Side-chain chemistry of a minibinder against a DUF2249 domain

A binder for this site has to cover exposed nonpolar side chains while also accommodating the arginines beside them, which are costly to bury without a polar partner. The surface belongs to a DUF2249 domain-containing protein from unclassified Gammaproteobacteria, and the binder is a 93-residue minibinder. All structures and binding outcomes described here are computed predictions, and none has been measured.

Target sequence: MPHFPENPLANMAFDPSAIDRTIDLDEPDETAALAQVERLIAEAPPGQCLLLRFPPATGDGRETLFQPLGRFLLEARRAGRIARCLPAADGAGYVIALPASSESD

Starting binder: SSEYINYIINKFSFFLDDAEDEEDEETALYFAAIVLLRAKKKGKFKKVKKVFLKLIKKKGLKKKFKKRLMRVLVEAKKNDSKIKVIKKVLKSQ

Predicted starting complex, target first:
């Protein structure tokens, strides 16, 4: 039974000062935006915290990336490709944390 | 307005429906805290709380997850920090 002075996931429930990089996902195509995110996840340093932003809902009826990116990120977390996924408060972004390196030895 | 309420319903329902493990459930807890604290600052806590309660009751959620969601409602009323809210919710388990 592990005991922690603090829950590590609660400490990763971020304020904006903890973000290492902010990425604006300006790609108009959902597939291209997800490919960009996949490359970011593959290339980012271990333990890095990224704020992924996307265009908010407009009045033209187009859906935002909220659901498709959210589903992709939850799947990535379950697969261990990212450590954490938290929605931004305005619903137009996600904060993600990359896993800490486990191969340093 | 009703558009704001529908927005909350859709986003919260997504996290409830797609959660597969406790870490996904923690993401949903964090979302709930964010929305409730924002609603509190805008004087809409009671209205948004009612929406969240209705969704929590309608979904077939695991007992532990449902209990944690109910605790977020309590802690978000008492606290203004989403980090403090989540720490208390996770610590109470």
């Amino acid at each position: 039974m592990p005991h922690f002075p603090e829950n590590p996931l609660a400490n990763m429930a971020f304020d904006p000062s903890a973000i290492d990089r902010t990425i604006d996902l300006d790609e108009p195509d959902e597939t291209a935006a997800l490919a960009q995110v996949e490359r970011l996840i593959a290339e980012a340093p271990p333990g890095q915290c990224l704020l992924l932003r996307f265009p908010p809902a407009t009045g033209d009826g187009r859906e935002t990336l909220f659901q498709p990116l959210g589903r992709f990120l939850l799947e990535a977390r379950r697969a261990g490709r990212i450590a954490r996924c938290l929605p931004a408060a305005d619903g137009a972004g996600y904060v993600i944390a990359l896993p800490a390196s486990s191969e340093s030895d | 307005s009703s558009e704001y309420i529908n927005y909350i319903i859709n986003k919260f329902s997504f996290f409830l429906d797609d959660a597969e493990d406790e870490e996904d459930e923690e993401t949903a807890l964090y979302f709930a805290a964010i929305v409730l604290l924002r609603a509190k600052k805008k004087g809409k806590f009671k209205k948004v709380k009612k929406v969240f309660l209705k969704l929590i009751k309608k979904k077939g959620l695991k007992k532990k997850f449902k209990k944690r969601l109910m605790r977020v409602l309590v802690e978000a009323k008492k606290n203004d920090s989403k980090i403090k809210v989540i720490k208390k919710v996770l610590k109470s388990q």

In the starting model, the binder's first helix lays F14 and F15 against target F66 and its surroundings. Its second helix follows the target from the strand at C85 to the loop at A89, with Y30, F31 and I34 facing the surface. Around the turn between these helices, binder D18, E20, D21, E23 and D24 form salt bridges with target R71, R77 and R78.

The first trial, E26G/L90A, scores above the starting design and becomes the current lead. Glycine gives up a salt bridge from the binder's second helix to target R84 and only grazes target L9 and M12. In the fifth helix, where leucine had no stable contact, A90 rests on target L9 and makes a backbone hydrogen bond to N7. The pose shifts, bringing binder Y30 onto target P87 and binder I86 onto target M12. Smaller side chains may allow a closer approach to the target's N-terminal segment, though neither substitution can be credited separately.

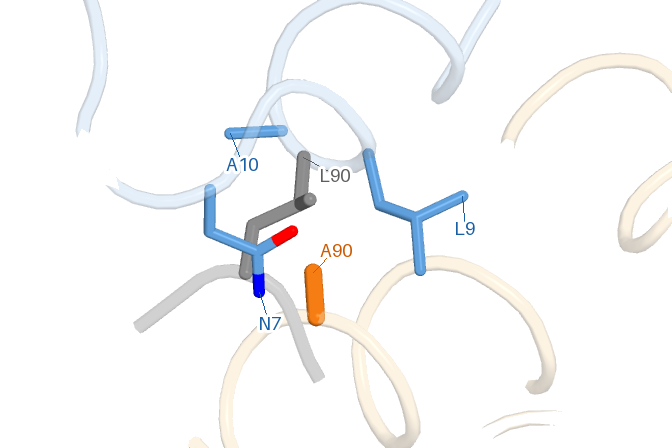
L90A beside target N7, L9 and A10, with the old side chain in gray, the new one in orange and target residues in blue. Here and below, any dashes link polar atoms that lie close in one sampled model; only those that persist from model to model count as bonds in the text.

With L29I/F31Y in trial 2, predicted affinity is essentially unchanged, and the current lead stays. Isoleucine meets target L9 as leucine did, and tyrosine keeps the ring against target P87. Both substitutions are conservative and appear to offer much the same nonpolar surface.

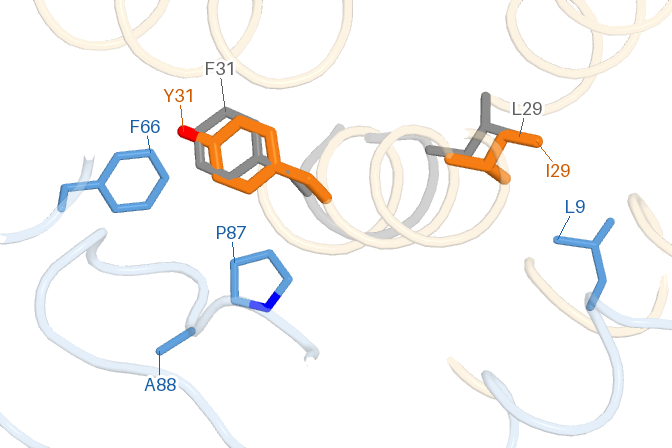
L29I/F31Y with target L9, F66, P87 and A88.

Trial 3, K11N, is predicted to stabilize the complex and is carried forward. Like lysine, asparagine lies against target F66 from the binder's first helix, but it adds a hydrogen bond to Q67. Nearby, binder F15 gains contact with target L74 while binder F14 leaves F66. The gain belongs to this single substitution, plausibly because a short, neutral amide suits the edge of a nonpolar patch better than a long, charged chain.

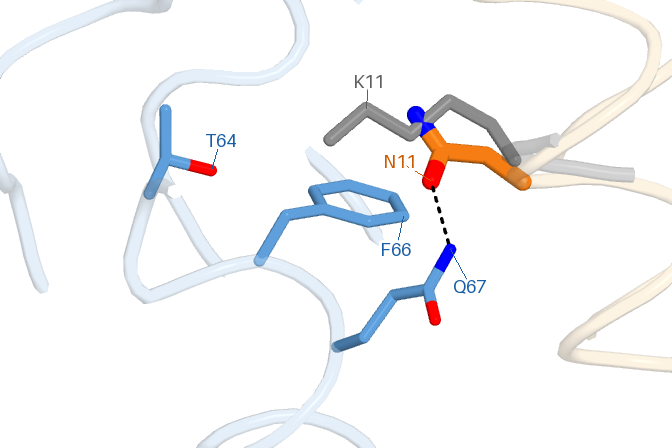
K11N with target T64, F66 and Q67.

D24E/F31S, in trial 4, scores far below the current lead and is discarded. Glutamate preserves the salt bridges to target R77 and R78, whereas serine hardly reaches F66 and P87, which phenylalanine covered. Binder N11 also loses its hydrogen bond to target Q67, and new polar contacts with target R78 and R84 do not compensate. Removal of the ring is the likelier cause, although the longer acid may contribute.

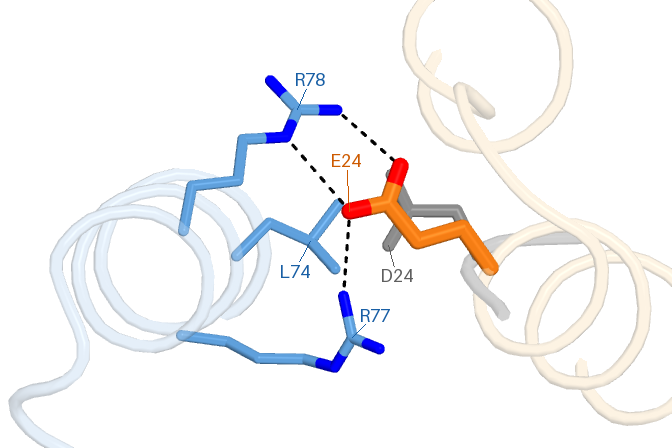
D24E with target L74, R77 and R78.

In trial 5, E20F/K82R is expected to reduce affinity and is not kept. Glutamate in the binder's connecting loop both lay along target R78 and paired with its charge, but phenylalanine finds no lasting partner. Position 82, in the fifth helix, only brushes target P16 with either basic residue. Binder Y7 and F15 also lose contact with target G91 and Y94, respectively. A hydrophobic ring may be poorly suited to this charged loop, though its effect is not isolated.

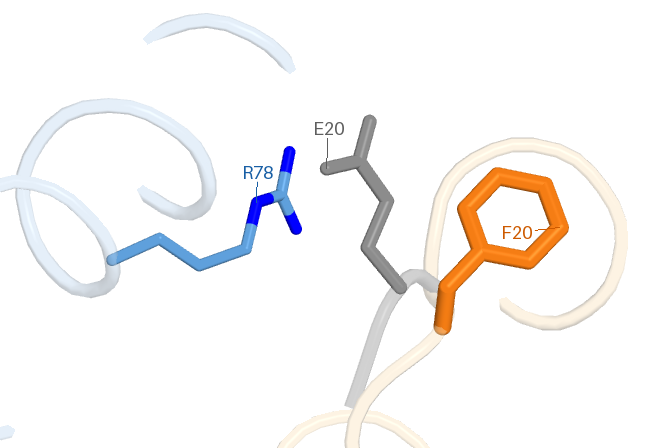
E20F with target R78.

Trial 6, N11I/I34W, makes the design far less likely to bind, by the model, and is dropped. Previously, binder N11 touched target F66 and hydrogen-bonded to Q67, while binder I34 lay on target P87 and A89. The variant yields no reliable pose, so its contacts cannot be read. Isoleucine cannot form the amide's hydrogen bond, and tryptophan may be too bulky for the target loop, but either explanation is conjecture.

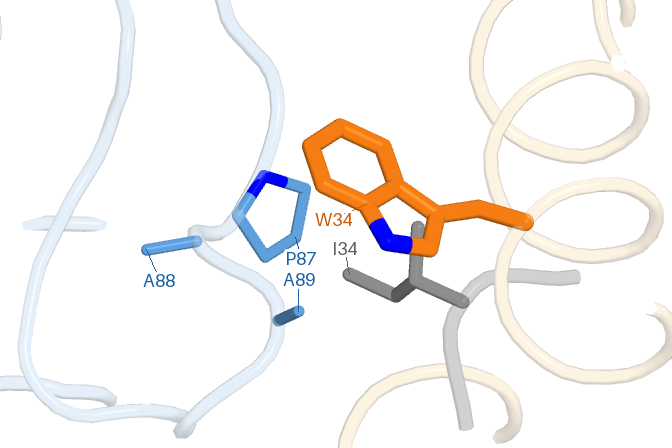
I34W with target P87, A88 and A89.

Predicted affinity rises with N10K/D18E in trial 7, which becomes the current lead. Both positions lie in the binder's first helix. Asparagine only skimmed target Q67, whereas lysine forms a salt bridge with target E63. Glutamate retains aspartate's salt bridge to target R71 and, being a methylene longer, also packs against that arginine. Each pairs opposite charges, and either or both could explain the gain.

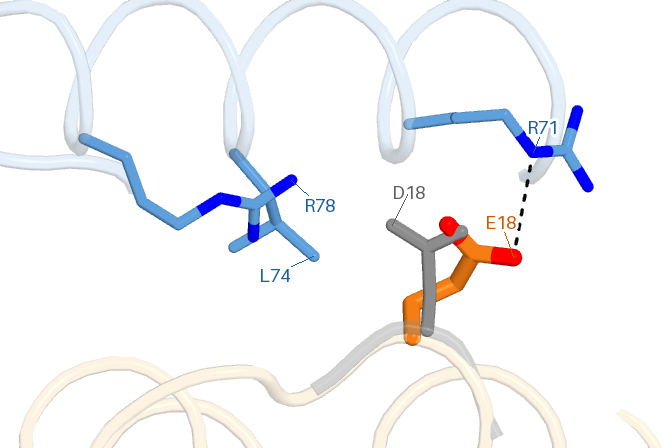
D18E with target R71, L74 and R78.

E23I, in trial 8, scores level with the current lead and is not adopted. Near the start of the binder's second helix, isoleucine still touches target R77 but loses glutamate's salt bridge to it and the contact with M12. This charge seems dispensable, perhaps because binder D21 and D24 also pair with that arginine.

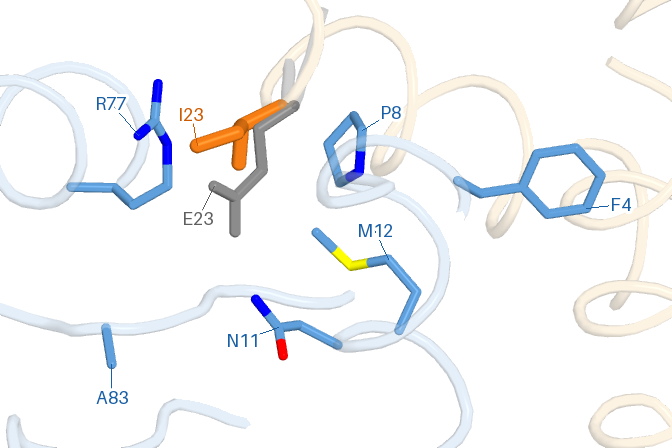
E23I with target P8, M12 and R77 among the surrounding residues.

Trial 9, E3I/F31Y, is expected to enhance affinity, and both substitutions are retained. Near the binder's N-terminus, glutamate had only a glancing contact with target G59, and isoleucine has no persistent one, but neighboring Y4 now settles onto target A57, T58 and G59. Tyrosine at position 31 covers target F66 and P87 as phenylalanine did. Since F31Y brought no gain in trial 2, the repositioned terminus is an attractive explanation, but the partner substitution and background both differ, so the credit remains uncertain.

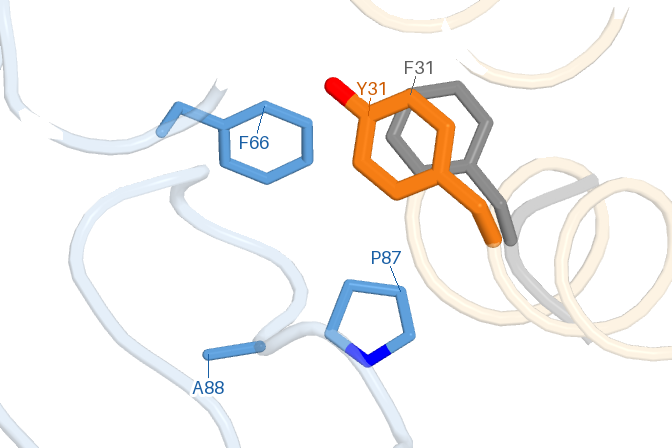
F31Y with target F66, P87 and A88.

Predicted affinity falls in trial 10, Y4W/Q93M, and the current lead stands. Tyrosine packed along the target loop from A57 to G59 and hydrogen-bonded to the T58 backbone, whereas tryptophan holds none of these contacts. At the binder's C-terminus, methionine packs against target N7 and L9, where glutamine only approached N7. The lost tyrosine contacts probably outweigh this addition, suggesting that the loop needs more than just an aromatic ring.

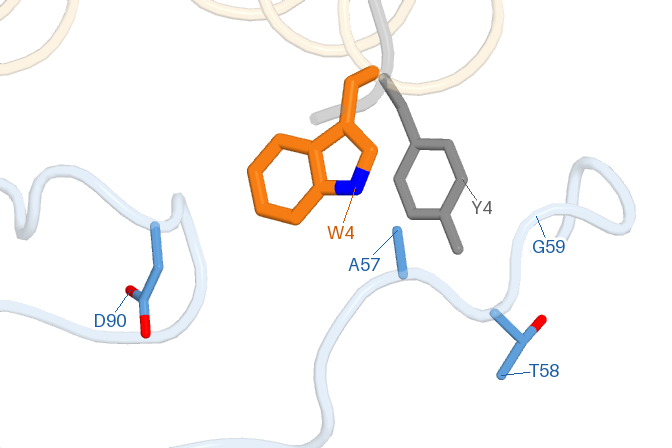
Y4W with target A57, T58, G59 and D90.

A90D, in trial 11, is predicted neither to stabilize nor to destabilize the complex and is set aside. Aspartate loses alanine's contacts with target N7 and L9. The pose shifts, and binder R71 and E75 meet target P8 and L9 instead. This part of the interface seems able to exchange one set of contacts for another.

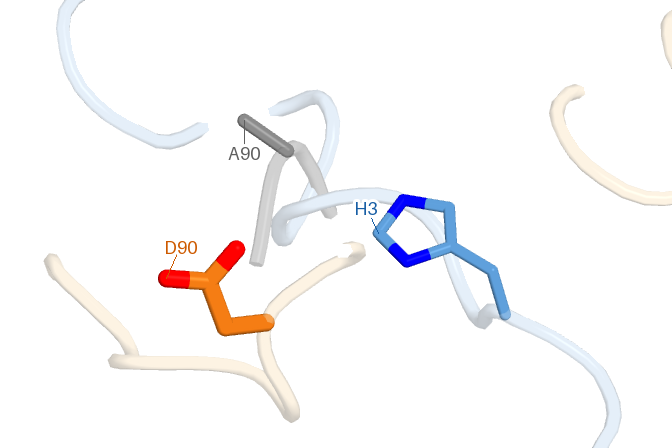
A90D with target H3, the old binder overlaid on the new pose.

Trial 12, E20D/I86A, leaves predicted affinity about where it was and is not carried forward. The shorter acid still lies against target R78 but no longer forms the salt bridge, and alanine reaches target M12 as isoleucine did. Binder A90 loses its hydrogen bond to target N7. Taken with trial 5, this suggests that staying polar or in contact with R78 matters more at position 20 than the salt bridge itself.

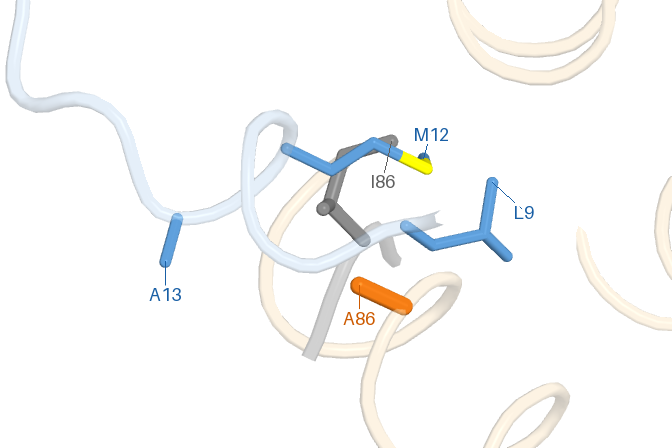
I86A with target L9, M12 and A13.

With E23P/K87L in trial 13, the design is about as likely to bind, by the model, so the current lead remains. Proline keeps contact with target R77 without the salt bridge, and position 87 in the fifth helix stays off the target with either side chain. In a shifted pose, binder R71 engages target P5 and N7, while binder A90 loses its bond to N7. Proline is probably tolerated because a helix's first turn has little need of backbone NH donors.

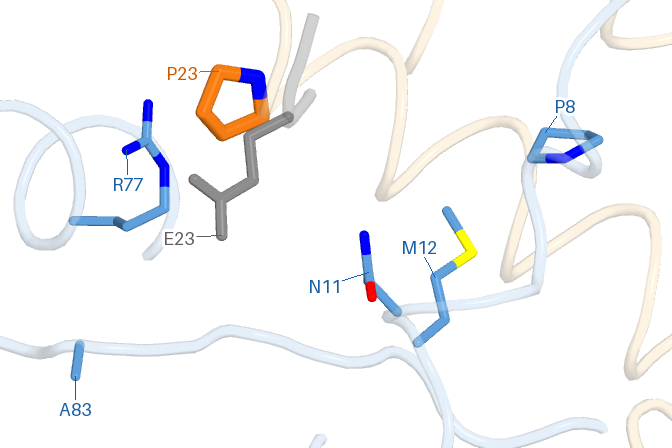
E23P with target P8, M12 and R77 among the surrounding residues.

V89A/A90L, in trial 14, scores on a par with the current lead and is not kept. The pose moves, and neither new residue holds the target, so valine's marginal contact with target L9 and alanine's contacts with N7 and L9 disappear. Restoring leucine at no evident cost argues against A90 alone explaining the gain in trial 1.

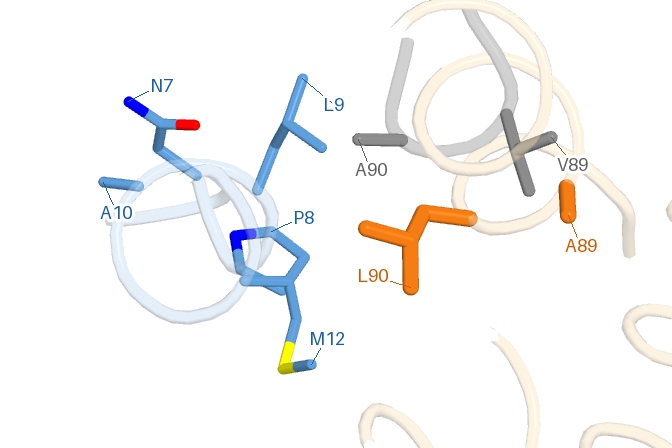
V89A/A90L with target N7, P8, L9, A10 and M12.

Trial 15, F14V/T27Y, is predicted to destabilize the complex and is rejected. Valine keeps contact with target Q67 and G70 but cannot reach R71 as phenylalanine did. In the second helix, tyrosine spreads across target M12, L74, R77 and the strand from R84 to L86, giving up threonine's hydrogen bond to the C85 backbone and its contact with P87. Binder Y7 also trades its bonds to target T64 and G91 for others. Broader contact apparently fails to replace a well-placed ring and hydroxyl, though their separate contributions are unknown.

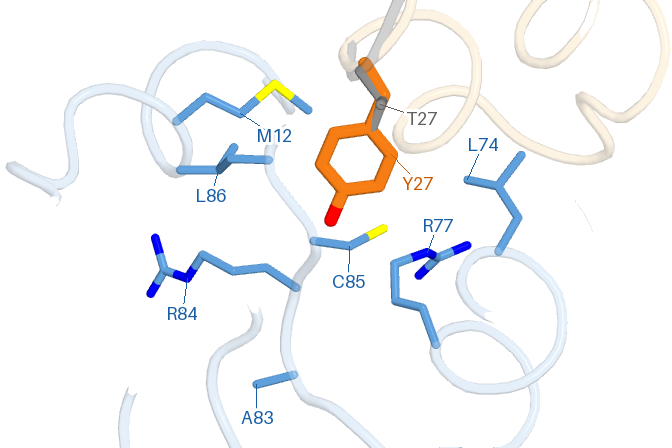
T27Y with target M12, L74, R77 and the stretch from A83 to L86.

F15Y/G26M, in trial 16, makes no appreciable difference to predicted affinity and is not adopted. Tyrosine keeps phenylalanine's contacts with target F66, L74 and P87 but loses Y94. Methionine packs against target P8, L9 and M12, a region glycine scarcely touched. The effects may cancel, or both may be small.

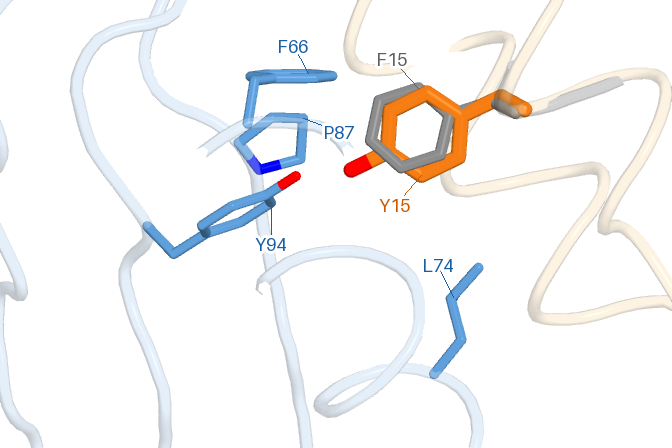
F15Y with target F66, L74, P87 and Y94.

The best design is therefore the one from trial 9, carrying E3I/N10K/K11N/D18E/E26G/F31Y/L90A. It scores far above the starting design, with a confidently predicted interface.

Final binder: SSIYINYIIKNFSFFLDEAEDEEDEGTALYYAAIVLLRAKKKGKFKKVKKVFLKLIKKKGLKKKFKKRLMRVLVEAKKNDSKIKVIKKVAKSQ

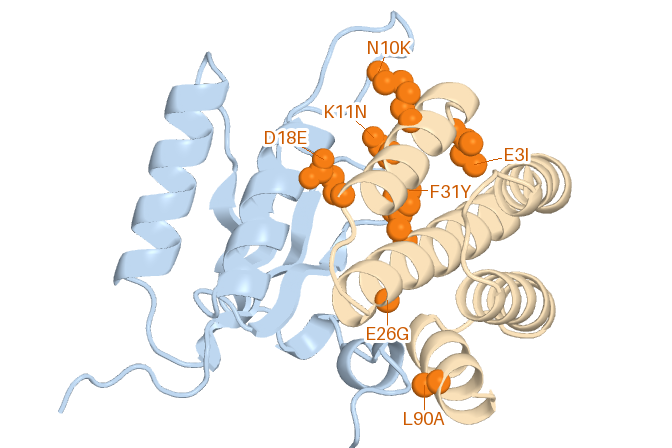
The final complex, with the target in pale blue, the binder in pale orange and side chains that differ from the start as orange spheres.

The predictions favor an aromatic center, with binder F14 against target Q67, G70 and R71, and binder F15 and either phenylalanine or tyrosine at position 31 over target F66 and P87. Around it, they favor asparagine over lysine at binder position 11, threonine at 27 to bond with the target C85 backbone, and a moderately sized aliphatic residue at 34. Binder Y4 and Y7 extend the interface toward target T58 and T64 through packing and hydrogen bonds. Acids at binder positions 18, 20, 21 and 24 face the target arginines, although not every salt bridge is needed. The favored K10 and N11 do not keep their bonds to target E63 and Q67 in the final model, so those particular pairings are less secure.

Binder position 23 and the fifth helix tolerate varied side chains in these models. The changes to avoid, with the caveat that each was tried in a pair, are shrinking the rings at binder positions 14 and 31, making 11 or 20 hydrophobic, and placing larger aromatics at 4, 27 or 34.